A patch of protein surface that mixes greasy and polar groups poses an awkward problem: a binder has to cover the hydrocarbon without stranding a charge or a hydrogen-bonding group away from water. The site here, on the bacterial transcriptional regulator DegU, was such a patch. Its helices offered isoleucine, leucine and valine, while nearby loops presented histidine, lysine and arginine.

The target sequence was: MNRIRVLIADDHQILAEGVRGLLEAEFEVIGVVADGRELVAAAKRLLPAVIVADVTMPLLNGIEAAVQLRDAGVTAKVVFLTMHRDVAYARRALDAGASGYVLKHSVTSELLTAIREALCGQTYISPIIAGELFQSYRDGDASSSGSPQRLTARQREVSPFL

The starting design, an 85-residue minibinder, was: SELDYLLEELKREFPENKEIVEQFEKEIRKISGEYSEETLKKIIEIFKKALKKNKNLQLLVASIEQGEYDSAEEIIKEFEEILNQ

At the start, the binder's fourth helix lay against target I14, L15, E17 and G18. The following loop reached target M83, R85 and H105, and the fifth helix met target T108. A script chose the substitutions, making each variant from the running best and comparing the two. All structures were modelled, and every effect on binding described here came from a calculated interface score rather than a measurement.

## Variant 1: I64L

I64L, in the binder's fourth helix, was predicted to be very harmful. I64 had made no steady contact with the target, yet with leucine there the complex could not be modelled reliably. The contacts did not explain this, though moving a side-chain branch may have disturbed the binder's own packing.

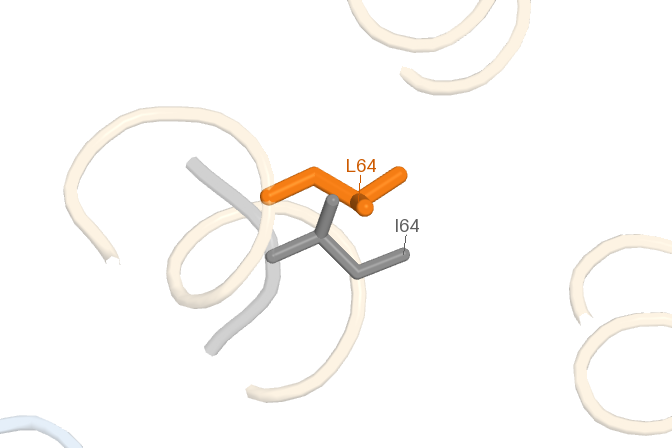
I64L is shown with no target residue near enough to draw; in these close-ups the old side chain is gray, the new one orange and target residues blue. The close-ups each come from a single predicted structure, whose polar contacts are dashed; the text counts only contacts that most of the models share.

## Variant 2: Q58N

Shortening binder Q58 to asparagine was computed to be unfavorable. The glutamine had rested against target E17, whereas the variant had no dependable placement on the target. Asparagine is a poorer helix former than glutamine, which may have mattered in this stretch of the fourth helix.

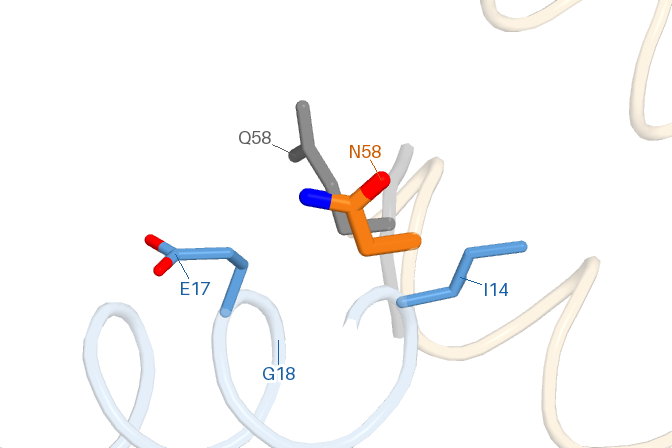
Q58N is shown beside target I14, E17 and G18.

## Variant 3: A62G

A62G was predicted to strengthen binding and became the running best. The alanine, also in the fourth helix, had pressed against target I14 and L15, which glycine only grazed. Elsewhere, binder Q66 gained contact with target L15, and binder E74 met target H105 and hydrogen-bonded to it. Glycine usually costs a helix some stability, but removing the methyl group may have let neighboring residues settle more comfortably against the target.

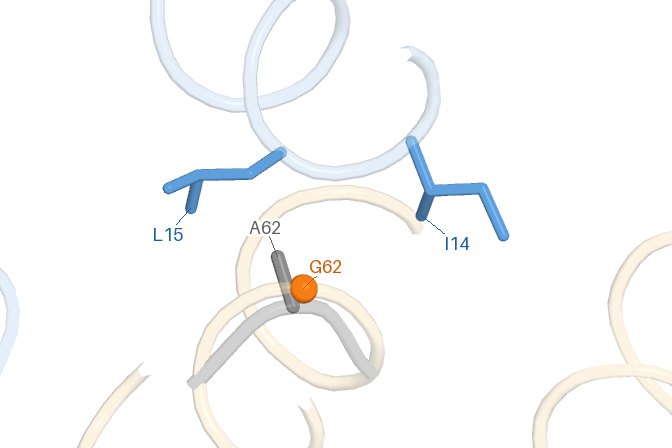
A62G is shown with target I14 and L15.

## Variant 4: Q58A

Q58A was superior by the score and was carried forward alongside G62. Alanine touched target E17 just as glutamine had, so the contacts offered no clear reason. One inference fitted the asparagine result too: this position benefited from a strong helix former and had little use for an amide.

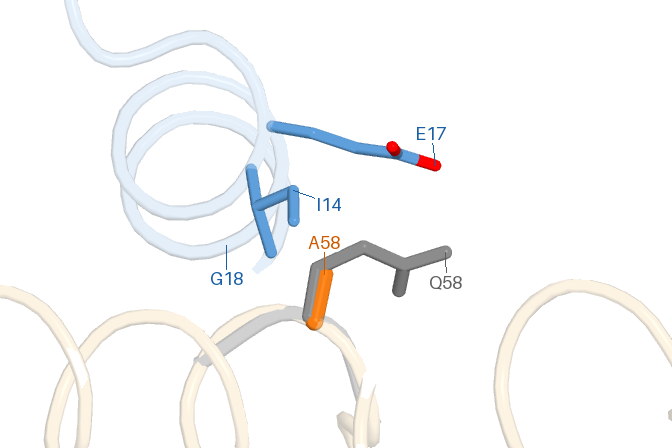
Q58A is shown beside target I14, E17 and G18.

## Variant 5: L6A, I43L, E68M and E78L

Together, L6A, I43L, E68M and E78L were predicted to stabilize the complex, and all four entered the running best. Binder positions 6 and 43, in the first and third helices, had no steady target contact before or after.

The binder shifted on the target. In the loop, E68 had touched target M83 and hydrogen-bonded through its backbone to target R85. Methionine instead lay against target L15, K104 and V107, a plausible home for a flexible nonpolar chain. In the fifth helix, L78 gave up the glutamate's contact with target S106 and its hydrogen bonds to target T108, but nestled against that threonine. Binder E81 gained a hydrogen bond to target T108, while binder Y69 and Q85 lost contact with target H105 and T108, respectively. This variant alone could not assign credit to any one substitution.

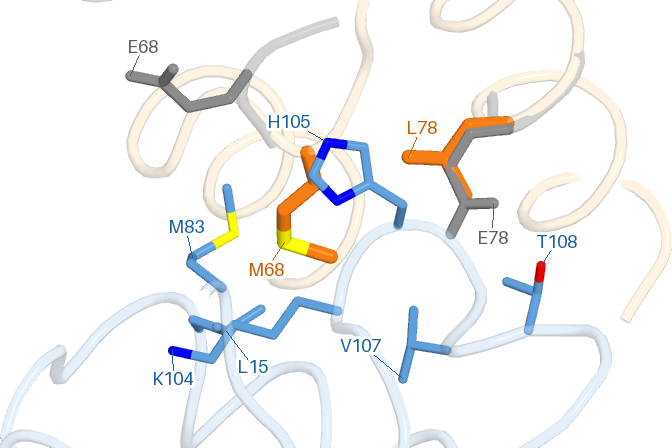
E68M and E78L are shown with target L15, M83, K104, H105, V107 and T108, the old binder laid onto the new pose.

## Variant 6: M68E

Restoring glutamate with M68E was predicted to weaken binding, so methionine stayed. The binder moved again, and position 68 traded target L15, K104 and V107 for target M83. Binder L59 reached target V107, and binder Y69 and L78 reached target H105, but binder E81 no longer rested on target T108. This reversal isolated a contribution from M68, probably because methionine covers hydrocarbon at less cost than a charged group does.

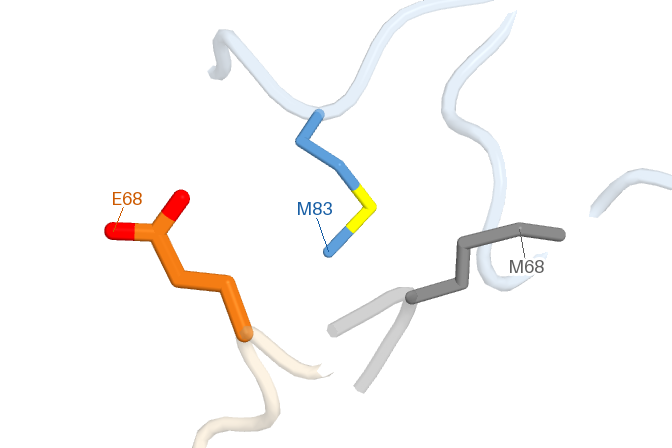
M68E is shown with target M83, the old binder laid onto the new pose.

## Variant 7: Q66R, G67E, L78M and E81Q

The combination of Q66R, G67E, L78M and E81Q was far inferior by the score. Binder Q66 had hydrogen-bonded to target H12 and K104 and touched target L15. In the shifted complex, arginine kept only a contact with target H12, and its positive charge may have been unwelcome near target K104. Binder E67, in the loop, merely brushed target M83, as the glycine had. Binder positions 78 and 81 both left target T108 for target H105, the latter only faintly. The blame could not be divided.

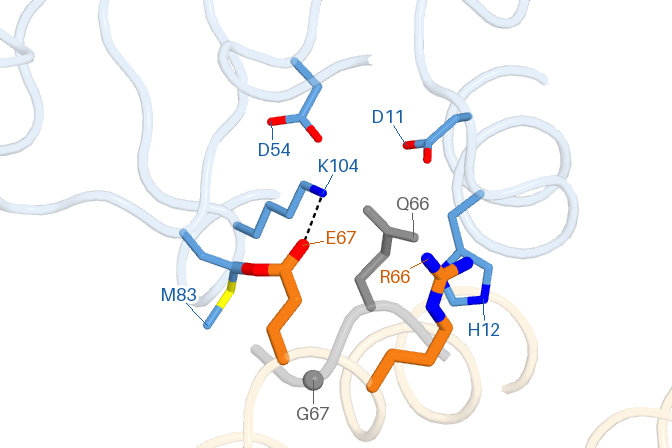
Q66R and G67E are shown with target D11, H12, D54, M83 and K104, the old binder laid onto the new pose.

## Variant 8: Y69L

Y69L, in the binder's loop, was computed to be strongly unfavorable. Tyrosine had only skimmed target H105, and leucine did the same to target M83 and H105. The larger changes lay elsewhere: binder M68 lost target V107, and binder L78 and E81 lost their packing against target T108. Binder E65 gained contact with target H12 and hydrogen bonds to the backbone of target Q13 and I14, evidently without compensating. The aromatic ring may have helped hold the loop and fifth helix in position.

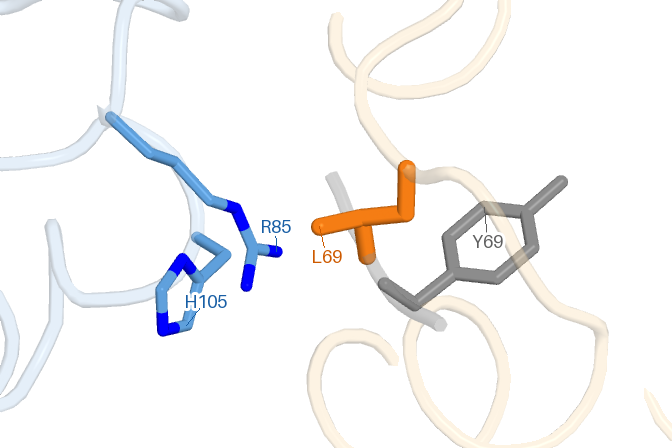
Y69L is shown with target R85 and H105.

## Variant 9: N56D, A58E, L59F and D70Y

Making N56D, A58E, L59F and D70Y at once was predicted to destabilize the complex severely. No trustworthy bound arrangement emerged, so only the old contacts offered clues. Binder N56 had hydrogen-bonded to the backbone of target G18, binder L59 had covered target G18 and L22, and binder D70 had formed a salt bridge with target R85. Tyrosine could not supply that charge, phenylalanine may have been too bulky, and glutamate at binder position 58 risked repelling target E17. Any of these changes could have contributed.

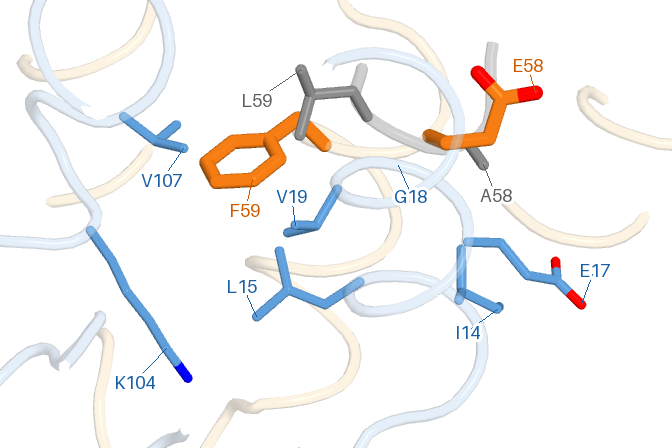
L59F and A58E are shown with target I14, L15, E17, G18, V19, K104 and V107.

## Variant 10: I82Q

I82Q, in the fifth helix, was predicted to weaken binding greatly. Isoleucine had made only glancing contact with target T108, and glutamine was similarly marginal against target L22 and T108. Neighboring binder E81, however, lost its packing against target T108. A nonpolar side chain at position 82 may have helped seat this helix.

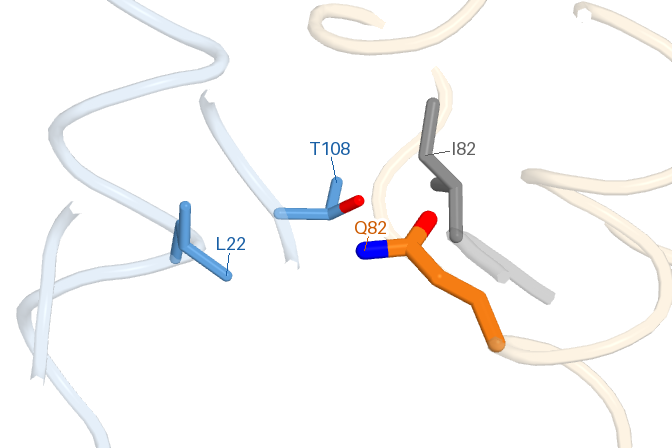
I82Q is shown with target L22 and T108.

## Variant 11: Q23Y

Q23Y, in the second helix, was predicted to be harmless but no real gain, and it was not kept. Both glutamine and tyrosine leaned on target I14. The position apparently had room for a ring without profiting from one.

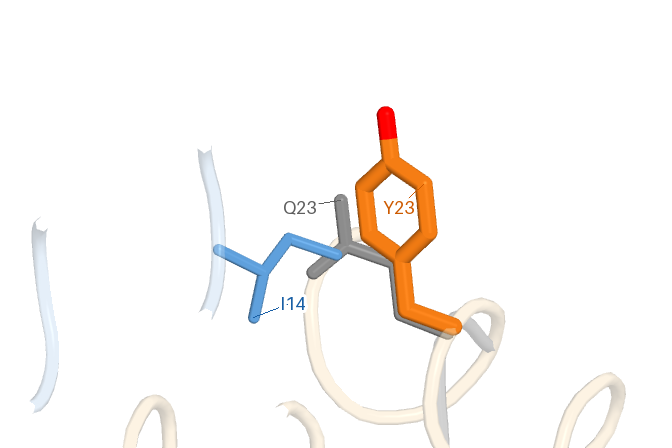
Q23Y is shown with target I14.

## Variant 12: N56D

On its own, N56D was predicted to be highly harmful. The asparagine, in the loop before the fourth helix, had sat against target G18 and hydrogen-bonded to its backbone. Aspartate lost that bond and only skirted target G18 and G21. Binder M68 also lost target V107 and binder E81 loosened from target T108, although binder Q66 gained packing against target K104. Aspartate has nearly the shape of asparagine, but its charged side chain cannot donate a hydrogen bond to a backbone carbonyl, a likely reason for the result.

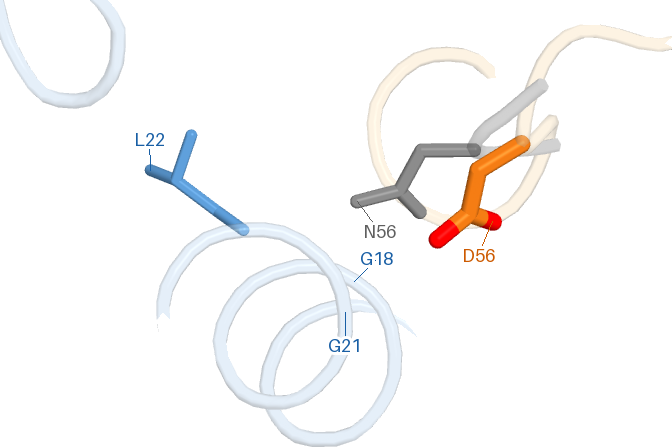
N56D is shown with target G18, G21 and L22.

## Variant 13: A6L, N17H, A58G and Q66S

A6L, N17H, A58G and Q66S were jointly computed to be very unfavorable. Binder positions 6 and 17 made no steady target contact either way. The binder shifted, with G58 leaving target E17 and scarcely reaching target I14, L15 and G18. The short binder S66 still touched target H12 but lacked the glutamine's hydrogen bonds.

Binder L59 gained target V19 and binder E65 engaged target H12 and Q13, while the contacts of binder M68 with target V107, and of binder L78 and E81 with target T108, fell away. A second glycine may also have weakened the fourth helix, but no single cause was isolated.

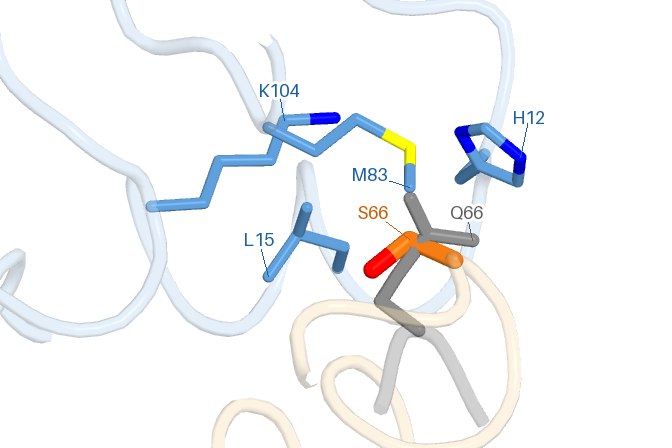
Q66S is shown with target H12, L15, M83 and K104, the old binder laid onto the new pose.

## Variant 14: V61A, E65P, E74D and E81K

With V61A, E65P, E74D and E81K, the design was much inferior by the score. Its position on the target became too uncertain to read new contacts. Previously, binder V61 had covered target I14 and binder E81 had hydrogen-bonded to target T108, while binder E65 and E74 lay lightly against target I14 and H105, respectively. Proline, which disrupts helical backbone hydrogen bonding, was a natural suspect in the fourth helix, though it was never tried alone.

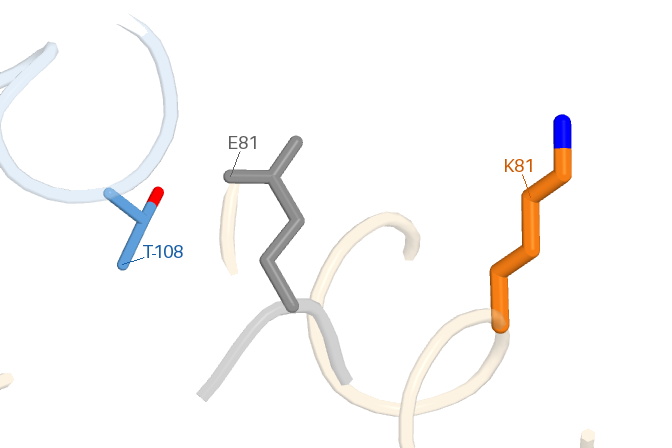
E81K is shown with target T108, the variant laid onto the earlier design's pose.

## Variant 15: E81R

Reversing a charge with E81R was computed to be roughly neutral, and the running best retained glutamate. Arginine still hydrogen-bonded to target T108, although it did not pack against it as glutamate had. A threonine hydroxyl can both donate and accept, which may explain why either charge served.

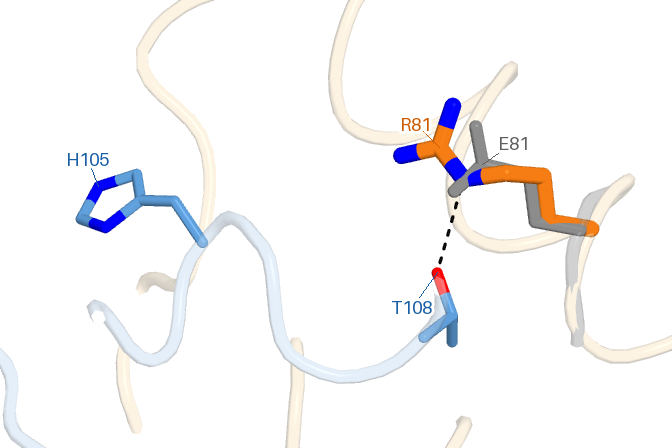
E81R is shown with target H105 and T108.

## Variant 16: N56L

N56L was predicted to destabilize the complex substantially. Leucine lost the hydrogen bond to target G18 and made no lasting target contact. Binder M68 lost target V107, binder L78 lost target T108, and the salt bridge between binder D70 and target R85 disappeared. New contacts of binder Q66 with target K104 and binder Y69 with target H105 did not make up for this. Since neither aspartate nor leucine could stand in, the amide's hydrogen bond probably helped anchor the binder.

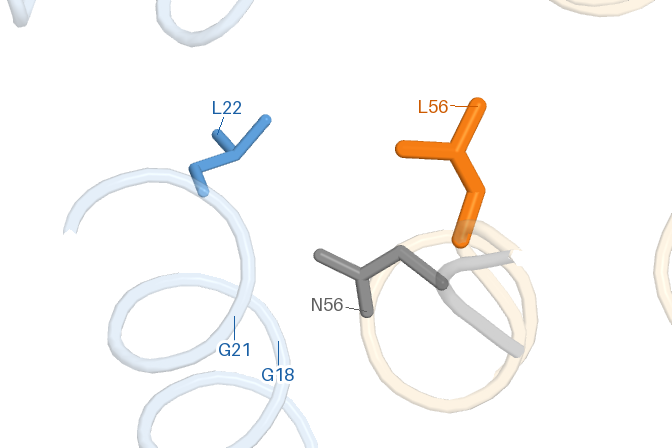
N56L is shown with target G18, G21 and L22.

## What this target wants

The best design overall was variant 5, which carried L6A, I43L, Q58A, A62G, E68M and E78L. It was far superior to the start by the score, and its interface was modelled with confidence.

Its sequence was: SELDYALEELKREFPENKEIVEQFEKEIRKISGEYSEETLKKLIEIFKKALKKNKNLALLVGSIEQGMYDSAEEIIKLFEEILNQ

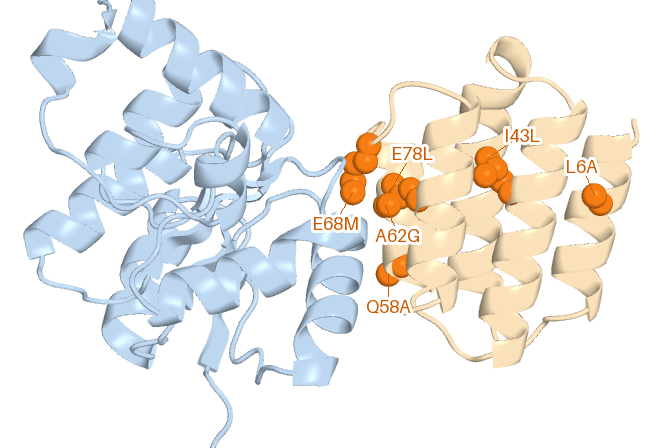
The final complex is shown with the target pale blue, the binder pale orange and the side chains that differ from the start as orange spheres.

The predictions favored a fourth helix with small residues facing the target: alanine at binder position 58 beside target E17, and glycine at 62 near target I14 and L15. Around them, binder L59 covered target G18 and L22, and binder V61 covered target I14, though neither was varied alone. At binder position 68, flexible, nonpolar methionine was preferred to glutamate, reaching target L15, K104 and V107.

Among the polar contacts, the clearest preference was for asparagine at binder position 56, hydrogen-bonded to the backbone of target G18. Binder Q66 bonded to target H12 and K104, and binder D70 paired with target R85, but these were changed only in groups. At target T108, the best design offered leucine from position 78 and a long hydrogen-bonding side chain from 81, where glutamate and arginine scored alike.

The predictions argued against removing the amide at binder position 56, placing asparagine at 58 or returning glutamate to 68. They also argued against treating binder I64, Y69 and I82 as spare: these made little or no contact with the target, yet the substitution tried at each carried a large computed cost.